# Design review: an antibody Fv against a bacterial ribosome-associated protein

The target, a bacterial ribosome-associated protein or one domain of it: MEKIIELKDEFIRLDQALKRGDLVQSGGHAKLLIQEGQVLVNGEVEYRRGKKLLAGDRISLNGQELLIK

The starting Fv: VH: EVTLKESGPALVKPTQTLTLTCTFSGFSLSESVNFVGWIRQPPGKALEWLANIYSQDAKAYNPSLKNRLTISKDTSKNQVVLTMTNMDPVDTATYYCARGKMPQFDVWGQGTMVTVSS VL: DIQMTQSPSSLSASVGDRVTITCLASEDIDNPLAWYQQKPGKAPKLLIYAASSLQSGVPSRFSGSGSGTDYTLTISSLQPEDFATYYCQQGYRLPFTFGGGTKVEIK

Predicted starting complex, target first:
Amino acid sequence: MEKIIELKDEFIRLDQALKRGDLVQSGGHAKLLIQEGQVLVNGEVEYRRGKKLLAGDRISLNGQELLIK
Amino acid sequence: EVTLKESGPALVKPTQTLTLTCTFSGFSLSESVNFVGWIRQPPGKALEWLANIYSQDAKAYNPSLKNRLTISKDTSKNQVVLTMTNMDPVDTATYYCARGKMPQFDVWGQGTMVTVSS
Amino acid sequence: DIQMTQSPSSLSASVGDRVTITCLASEDIDNPLAWYQQKPGKAPKLLIYAASSLQSGVPSRFSGSGSGTDYTLTISSLQPEDFATYYCQQGYRLPFTFGGGTKVEIK
Repeated sequence: MEKIIELKDEFIRLDQALKRGDLVQSGGHAKLLIQEGQVLVNGEVEYRRGKKLLAGDRISLNGQELLIK
Repeated sequence: EVTLKESGPALVKPTQTLTLTCTFSGFSLSESVNFVGWIRQPPGKALEWLANIYSQDAKAYNPSLKNRLTISKDTSKNQVVLTMTNMDPVDTATYYCARGKMPQFDVWGQGTMVTVSS
Repeated sequence: DIQMTQSPSSLSASVGDRVTITCLASEDIDNPLAWYQQKPGKAPKLLIYAASSLQSGVPSRFSGSGSGTDYTLTISSLQPEDFATYYCQQGYRLPFTFGGGTKVEIK
């Protein structure tokens, strides 16, 4: 089951989306997982913790998914 | 001790497909922090990243080599395989496989020289 | 793609000299900037990761610094075994990209 993250602004940062979706415990934890290549954005590995996510973007970590709306 | 070793043909003709195998030991691609990448270096030139494969079978490819690269793994044999189609003399290089745990490569194989000529 | 411009392309120095090599990124990168040493006929060896962290087993005469777009590798007292080509690599955005290299020759 994928979780929905609703945008409140024009975008949300990747590390913030992971925290809001409860996939990580902290910003530091998000940074580590992103830099280890464990986070996919739209099916591709993303290393930028500050990647700007827009409506329609899909994020995957350890088989759990987020959809940005 | 982490080791990696590349194997494959030393000579390939233009238009042929190159298949390289990386055999490694001392780590597992079932551990989520590890990945294996391929990097090449033409004689006397700079390094060029080609592809990564991750523990969850996620993959990343250099877009400049669009649709020519395929990377796969066999975790039971501790092997990673790179396939590169439509080889050309400009692809002549030493090909390395390497282990990464962060967005850099901390252990490299010795490399294998691949020459592309008719 | 992030372009990594490395300078100088080559240099010649004496044993004991302080050597500085620079790497300029075409856009800000945060932390994942690595430095490698490559000796003739050998694979690259990781020296510095995360811009300034020394890889285990690397002599302390090597240090890295910088932020944003500007990064520096310093060898505080050049040794004969430091004859090599040095490369920087950004890991901030795929594709990973390398600098063109700096060849260090010992006088």

The site on the target combines helical residues L32, Q35 and E36 with loop residues that include G37, Q38, L40, V45, Y47 and R48. In the starting design, CDR-H1 meets target E36, CDR-H2, CDR-H3 and CDR-L3 converge on target Y47, and CDR-L3 also reaches target R48. Numbering is sequential along each chain and follows no antibody scheme.

All structures and binding outcomes here are computed predictions, with no measurements behind them.

## CDR-L3 at target R48 and Y47

Trial 1 makes light Y92W, enlarging a ring that rests against target R48. Predicted binding is weaker than for the starting design. The variant cannot be placed reliably on the target, so a poor fit of the bulkier indole is only an inference.

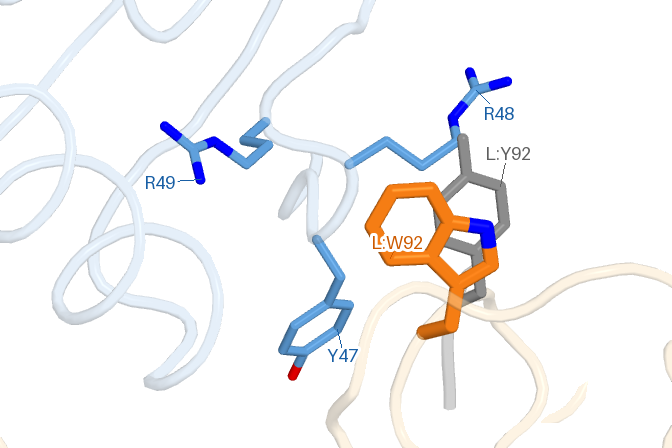
Light Y92W beside target Y47, R48 and R49, with the old side chain gray, the new one orange and target residues blue. Here and below, any dashes link polar atoms that lie close in one sampled model; a bond that most other predictions lack is treated as absent in the text.

Trial 2 makes light R93Q. The arginine lies against target R48, bringing two positive charges together. Predicted affinity rises sharply, and this variant becomes the current lead. Glutamine keeps the contact without the charge, which probably relieves repulsion. Packing also appears elsewhere: heavy S32, Y54 and M102 settle against target Q38, Y47 and E36, respectively.

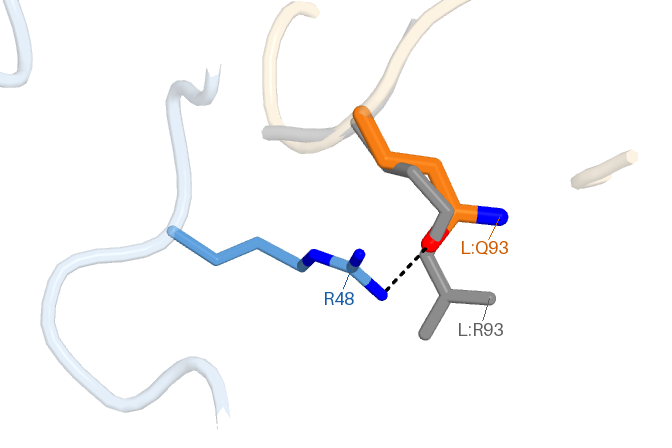
Light R93Q next to target R48.

Trial 3 tests light Y92H, offering target R48 a smaller ring in place of tyrosine. The calculation disfavors it relative to the current lead. Histidine still meets target R48, while heavy S32 loses its contact with target Q38. Imidazole may be a poorer partner for arginine than the broader, electron-rich face of tyrosine.

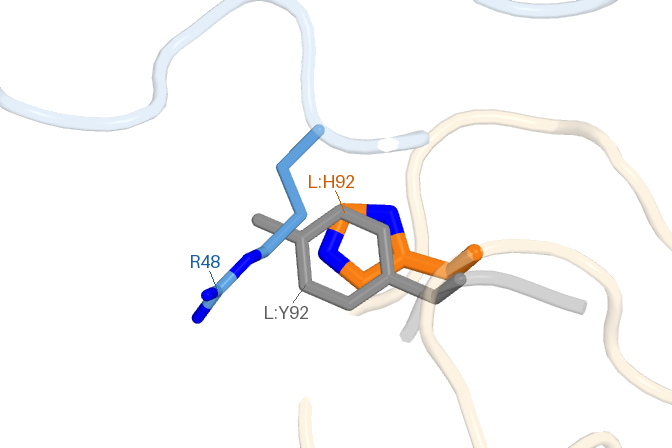
Light Y92H next to target R48.

In trial 4, light L94M replaces a branched side chain that sits against target Y47. The mutation is predicted to impair binding severely, and no dependable bound arrangement emerges. Both residues are hydrophobic, so the compact shape of leucine may be what matters.

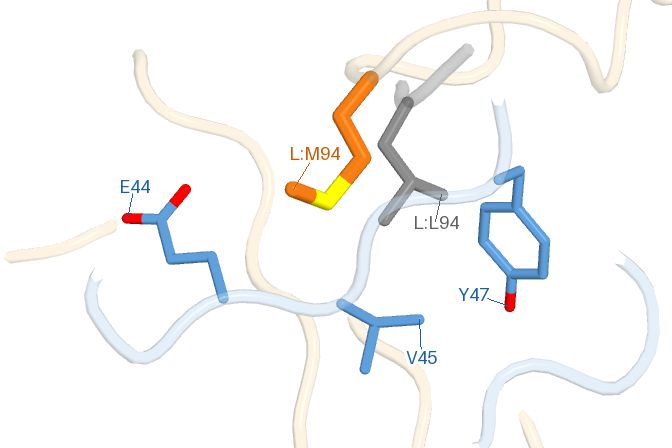
Light L94M with target E44, V45 and Y47.

Trial 5 combines light Q93E/L94M, at positions touching target R48 and Y47, respectively. Predicted binding is much weaker, and the contacts are uncertain. Glutamate could in principle pair with target R48, but light L94M is already very damaging alone, so this trial says little about an acid at light position 93.

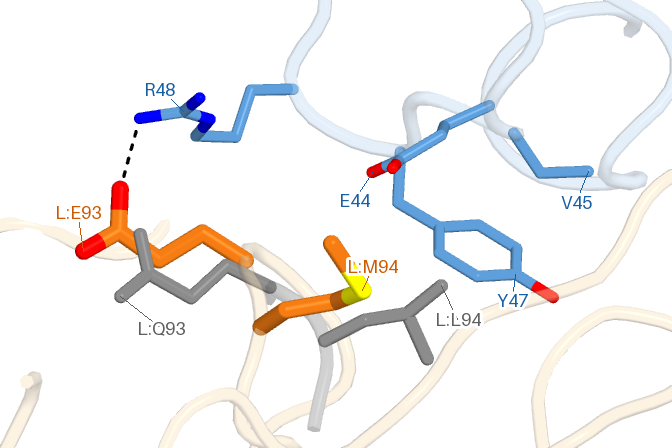
Light Q93E/L94M with target E44, V45, Y47 and R48.

## The loops around target Y47 and Q35

Trial 6, heavy Y54F, removes the hydroxyl from a CDR-H2 tyrosine that contacts target V45 and Y47 and hydrogen-bonds to the latter. Predicted affinity falls steeply. The variant has no trustworthy placement, but since the ring is retained, the missing hydrogen bond is a likely cause.

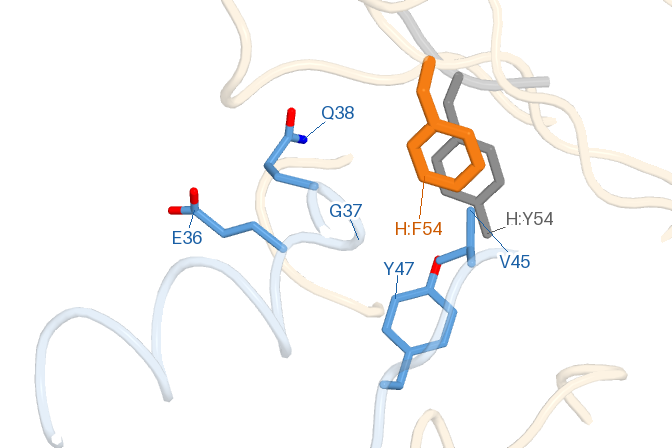
Heavy Y54F among target E36, G37, Q38, V45 and Y47.

Trial 7 makes heavy F35Y/P103D. The phenylalanine only grazes target Y47, while the CDR-H3 proline nestles against target Q35 and Y47. The pair is predicted to be highly damaging, and its binding geometry is unresolved. Trading a rigid, nonpolar ring for a charge could disturb both loop shape and packing, though the added hydroxyl at heavy position 35 may also contribute.

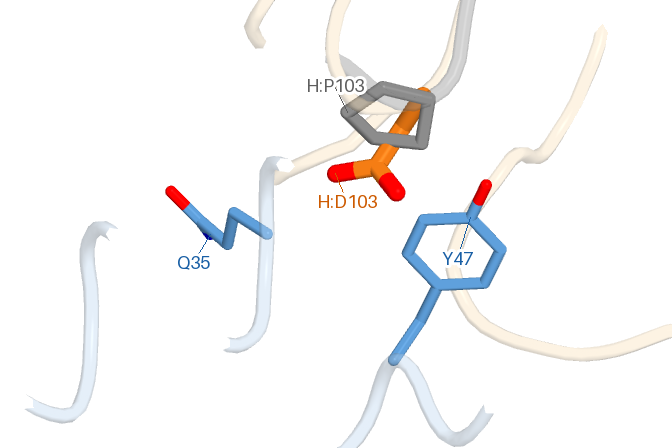
Heavy P103D near target Q35 and Y47, with the variant superimposed on the earlier design's pose.

Trial 8 pairs heavy K101R in CDR-H3 with light P32Q in CDR-L1. Neither original residue touches the target consistently. The combination is predicted to improve binding, and both mutations join light R93Q in the current lead. Light Q32 lies against target Q35 and hydrogen-bonds to it, while heavy R101 just brushes target E36. Heavy S32 and A58 lose their contacts with target Q38 and L40. The new hydrogen bond is a plausible source of the gain, but neither mutation is tested alone.

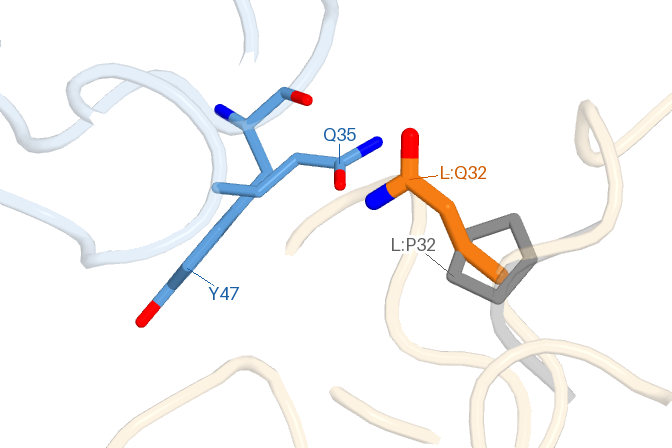
Light P32Q with target Q35 and Y47.

## The flanks at target R48 and E36

Trial 9 applies light Y92H to the updated lead, where the tyrosine still leans on target R48. Predicted binding is far weaker. Histidine keeps that contact and heavy A58 regains target L40, so the contacts alone do not explain the drop. As in trial 3, the smaller ring may suit arginine less well.

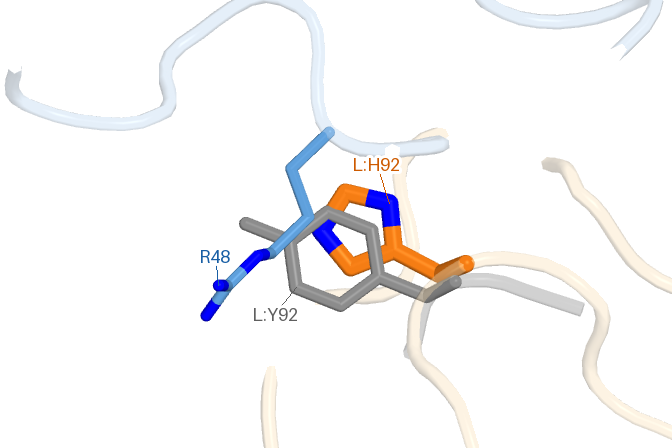
Light Y92H alongside target R48.

Trial 10 introduces heavy V33K in CDR-H1, where valine makes only glancing contact with target E36 and Q38. The mutation is predicted to be tolerated, with binding essentially unchanged, and it is not carried forward. Lysine rests against target E36, and heavy A58 again reaches target L40. Any charge attraction may be offset by the cost of ordering and desolvating a long side chain.

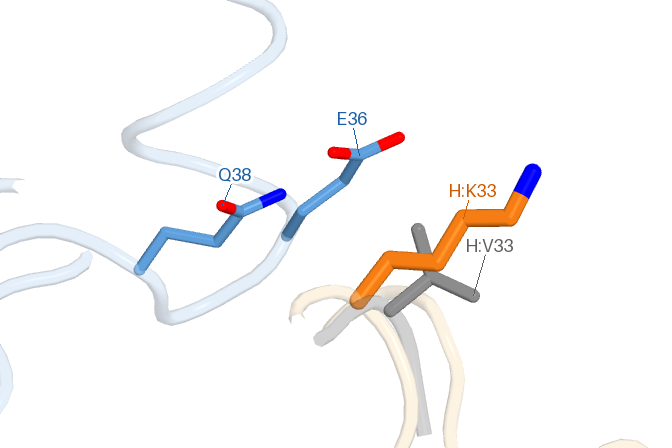
Heavy V33K near target E36 and Q38.

## Heavy and light side chains surrounding target Y47

Trial 11 removes two aromatic rings through heavy F35V and light F96S. The heavy ring skims target Y47, and the light ring presses against it. The calculation strongly disfavors the pair. Light S96 has no stable target contact, heavy V35 only just reaches target E36, and heavy M102 loses target Q35. Reduced packing around target Y47 is a likely reason, although the two effects cannot be separated.

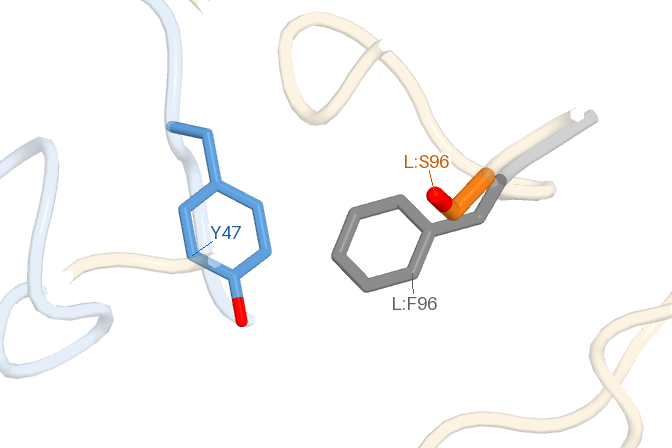
Light F96S beside target Y47.

Trial 12 makes heavy P103N, replacing only the proline that contacts target Q35 and Y47. Predicted affinity falls by a large margin. Asparagine keeps target Y47 but loses target Q35. Light Q32 also stops packing against target Q35, and heavy M102 leaves target Q35 and E36 for target L32. A contact from heavy Y54 to target G37 and a hydrogen bond from light Q93 to target R48 appear but do not compensate. Proline probably holds CDR-H3 in a shape that fits the target helix.

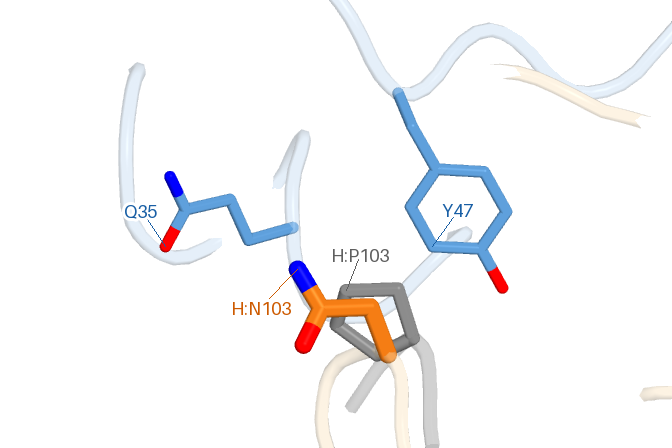
Heavy P103N with target Q35 and Y47.

In trial 13, heavy Y54L puts an aliphatic side chain in place of the tyrosine that touches target V45 and Y47 and hydrogen-bonds to the latter. This is predicted to impair binding greatly, and the variant's contacts cannot be assigned. Leucine, like phenylalanine, lacks the hydroxyl, suggesting that hydrophobic bulk is not enough here.

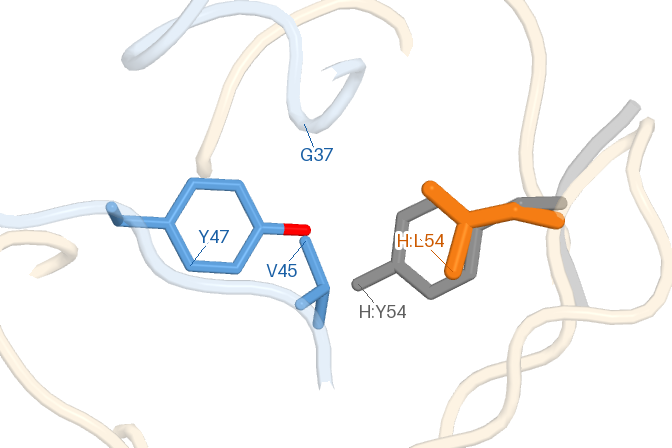
Heavy Y54L near target G37, V45 and Y47.

Trial 14 makes light G91I/Y92W, changing a glycine in marginal contact with target Y47 and the tyrosine against target R48. Predicted binding is much weaker, with no reliable model of the complex. The tryptophan is disfavored on its own in trial 1. Isoleucine may add crowding or backbone strain, but its share is unknown.

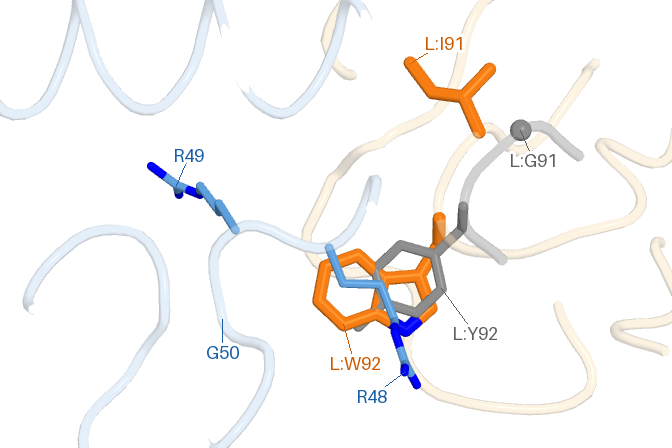
Light G91I/Y92W with target R48, R49 and G50.

## CDR-H1 at target E36 and Q38

Trial 15 tests heavy V33P, replacing the valine that lightly touches target E36 and Q38. The mutation is predicted to be advantageous and enters the current lead. Proline sits against target E36. Lysine makes that contact too without a gain, so the benefit may come from proline restricting the loop's backbone.

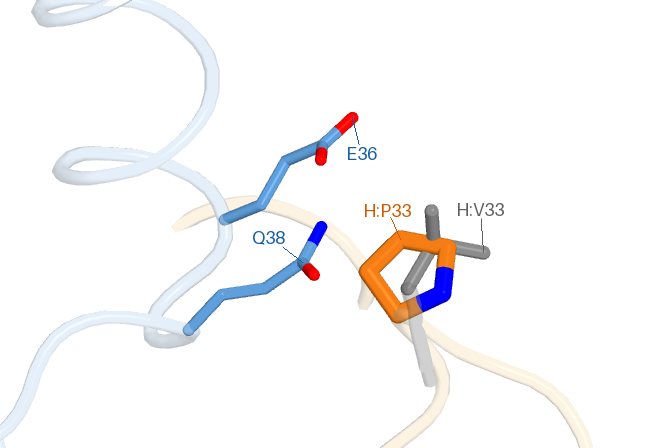
Heavy V33P near target E36 and Q38.

## The whole interface

The best design overall carries heavy V33P/K101R and light P32Q/R93Q. Its predicted binding is far stronger than that of the starting Fv, and its interface is modelled with confidence.

Its sequence: VH: EVTLKESGPALVKPTQTLTLTCTFSGFSLSESPNFVGWIRQPPGKALEWLANIYSQDAKAYNPSLKNRLTISKDTSKNQVVLTMTNMDPVDTATYYCARGRMPQFDVWGQGTMVTVSS VL: DIQMTQSPSSLSASVGDRVTITCLASEDIDNQLAWYQQKPGKAPKLLIYAASSLQSGVPSRFSGSGSGTDYTLTISSLQPEDFATYYCQQGYQLPFTFGGGTKVEIK

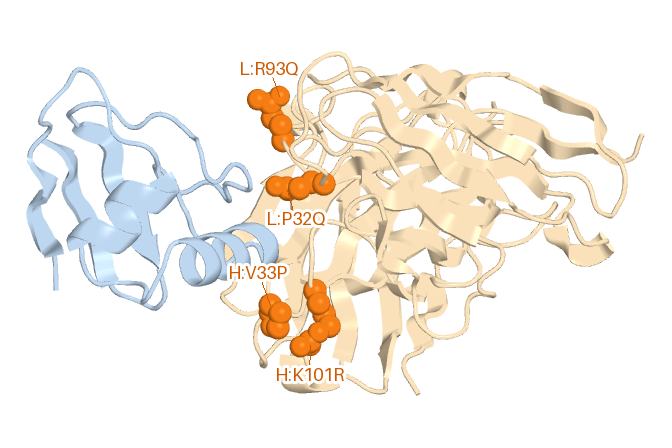
The whole final complex, with the target pale blue, the binder pale orange and side chains that differ from the start as orange spheres.

The predictions favor a binder that surrounds target Y47 with closely fitting side chains: a hydrogen-bonding tyrosine at heavy 54, proline at heavy 103, leucine at light 94 and probably phenylalanine at light 96, which is changed only in a pair. Against target R48, they favor tyrosine at light 92 and neutral glutamine at light 93.

Along the target helix, the favored arrangement has proline at heavy 33 against target E36 and heavy M102 across target Q35 and E36, while heavy S32 hydrogen-bonds to nearby target Q38. Glutamine at light 32 supplies a hydrogen bond to target Q35, though its predicted benefit is seen only together with heavy R101.

The calculations argue against a positive charge facing target R48, histidine or tryptophan at light 92, and replacing heavy P103 with a polar residue. Around target Y47, even conservative mutations such as heavy Y54F and light L94M are predicted to weaken binding greatly.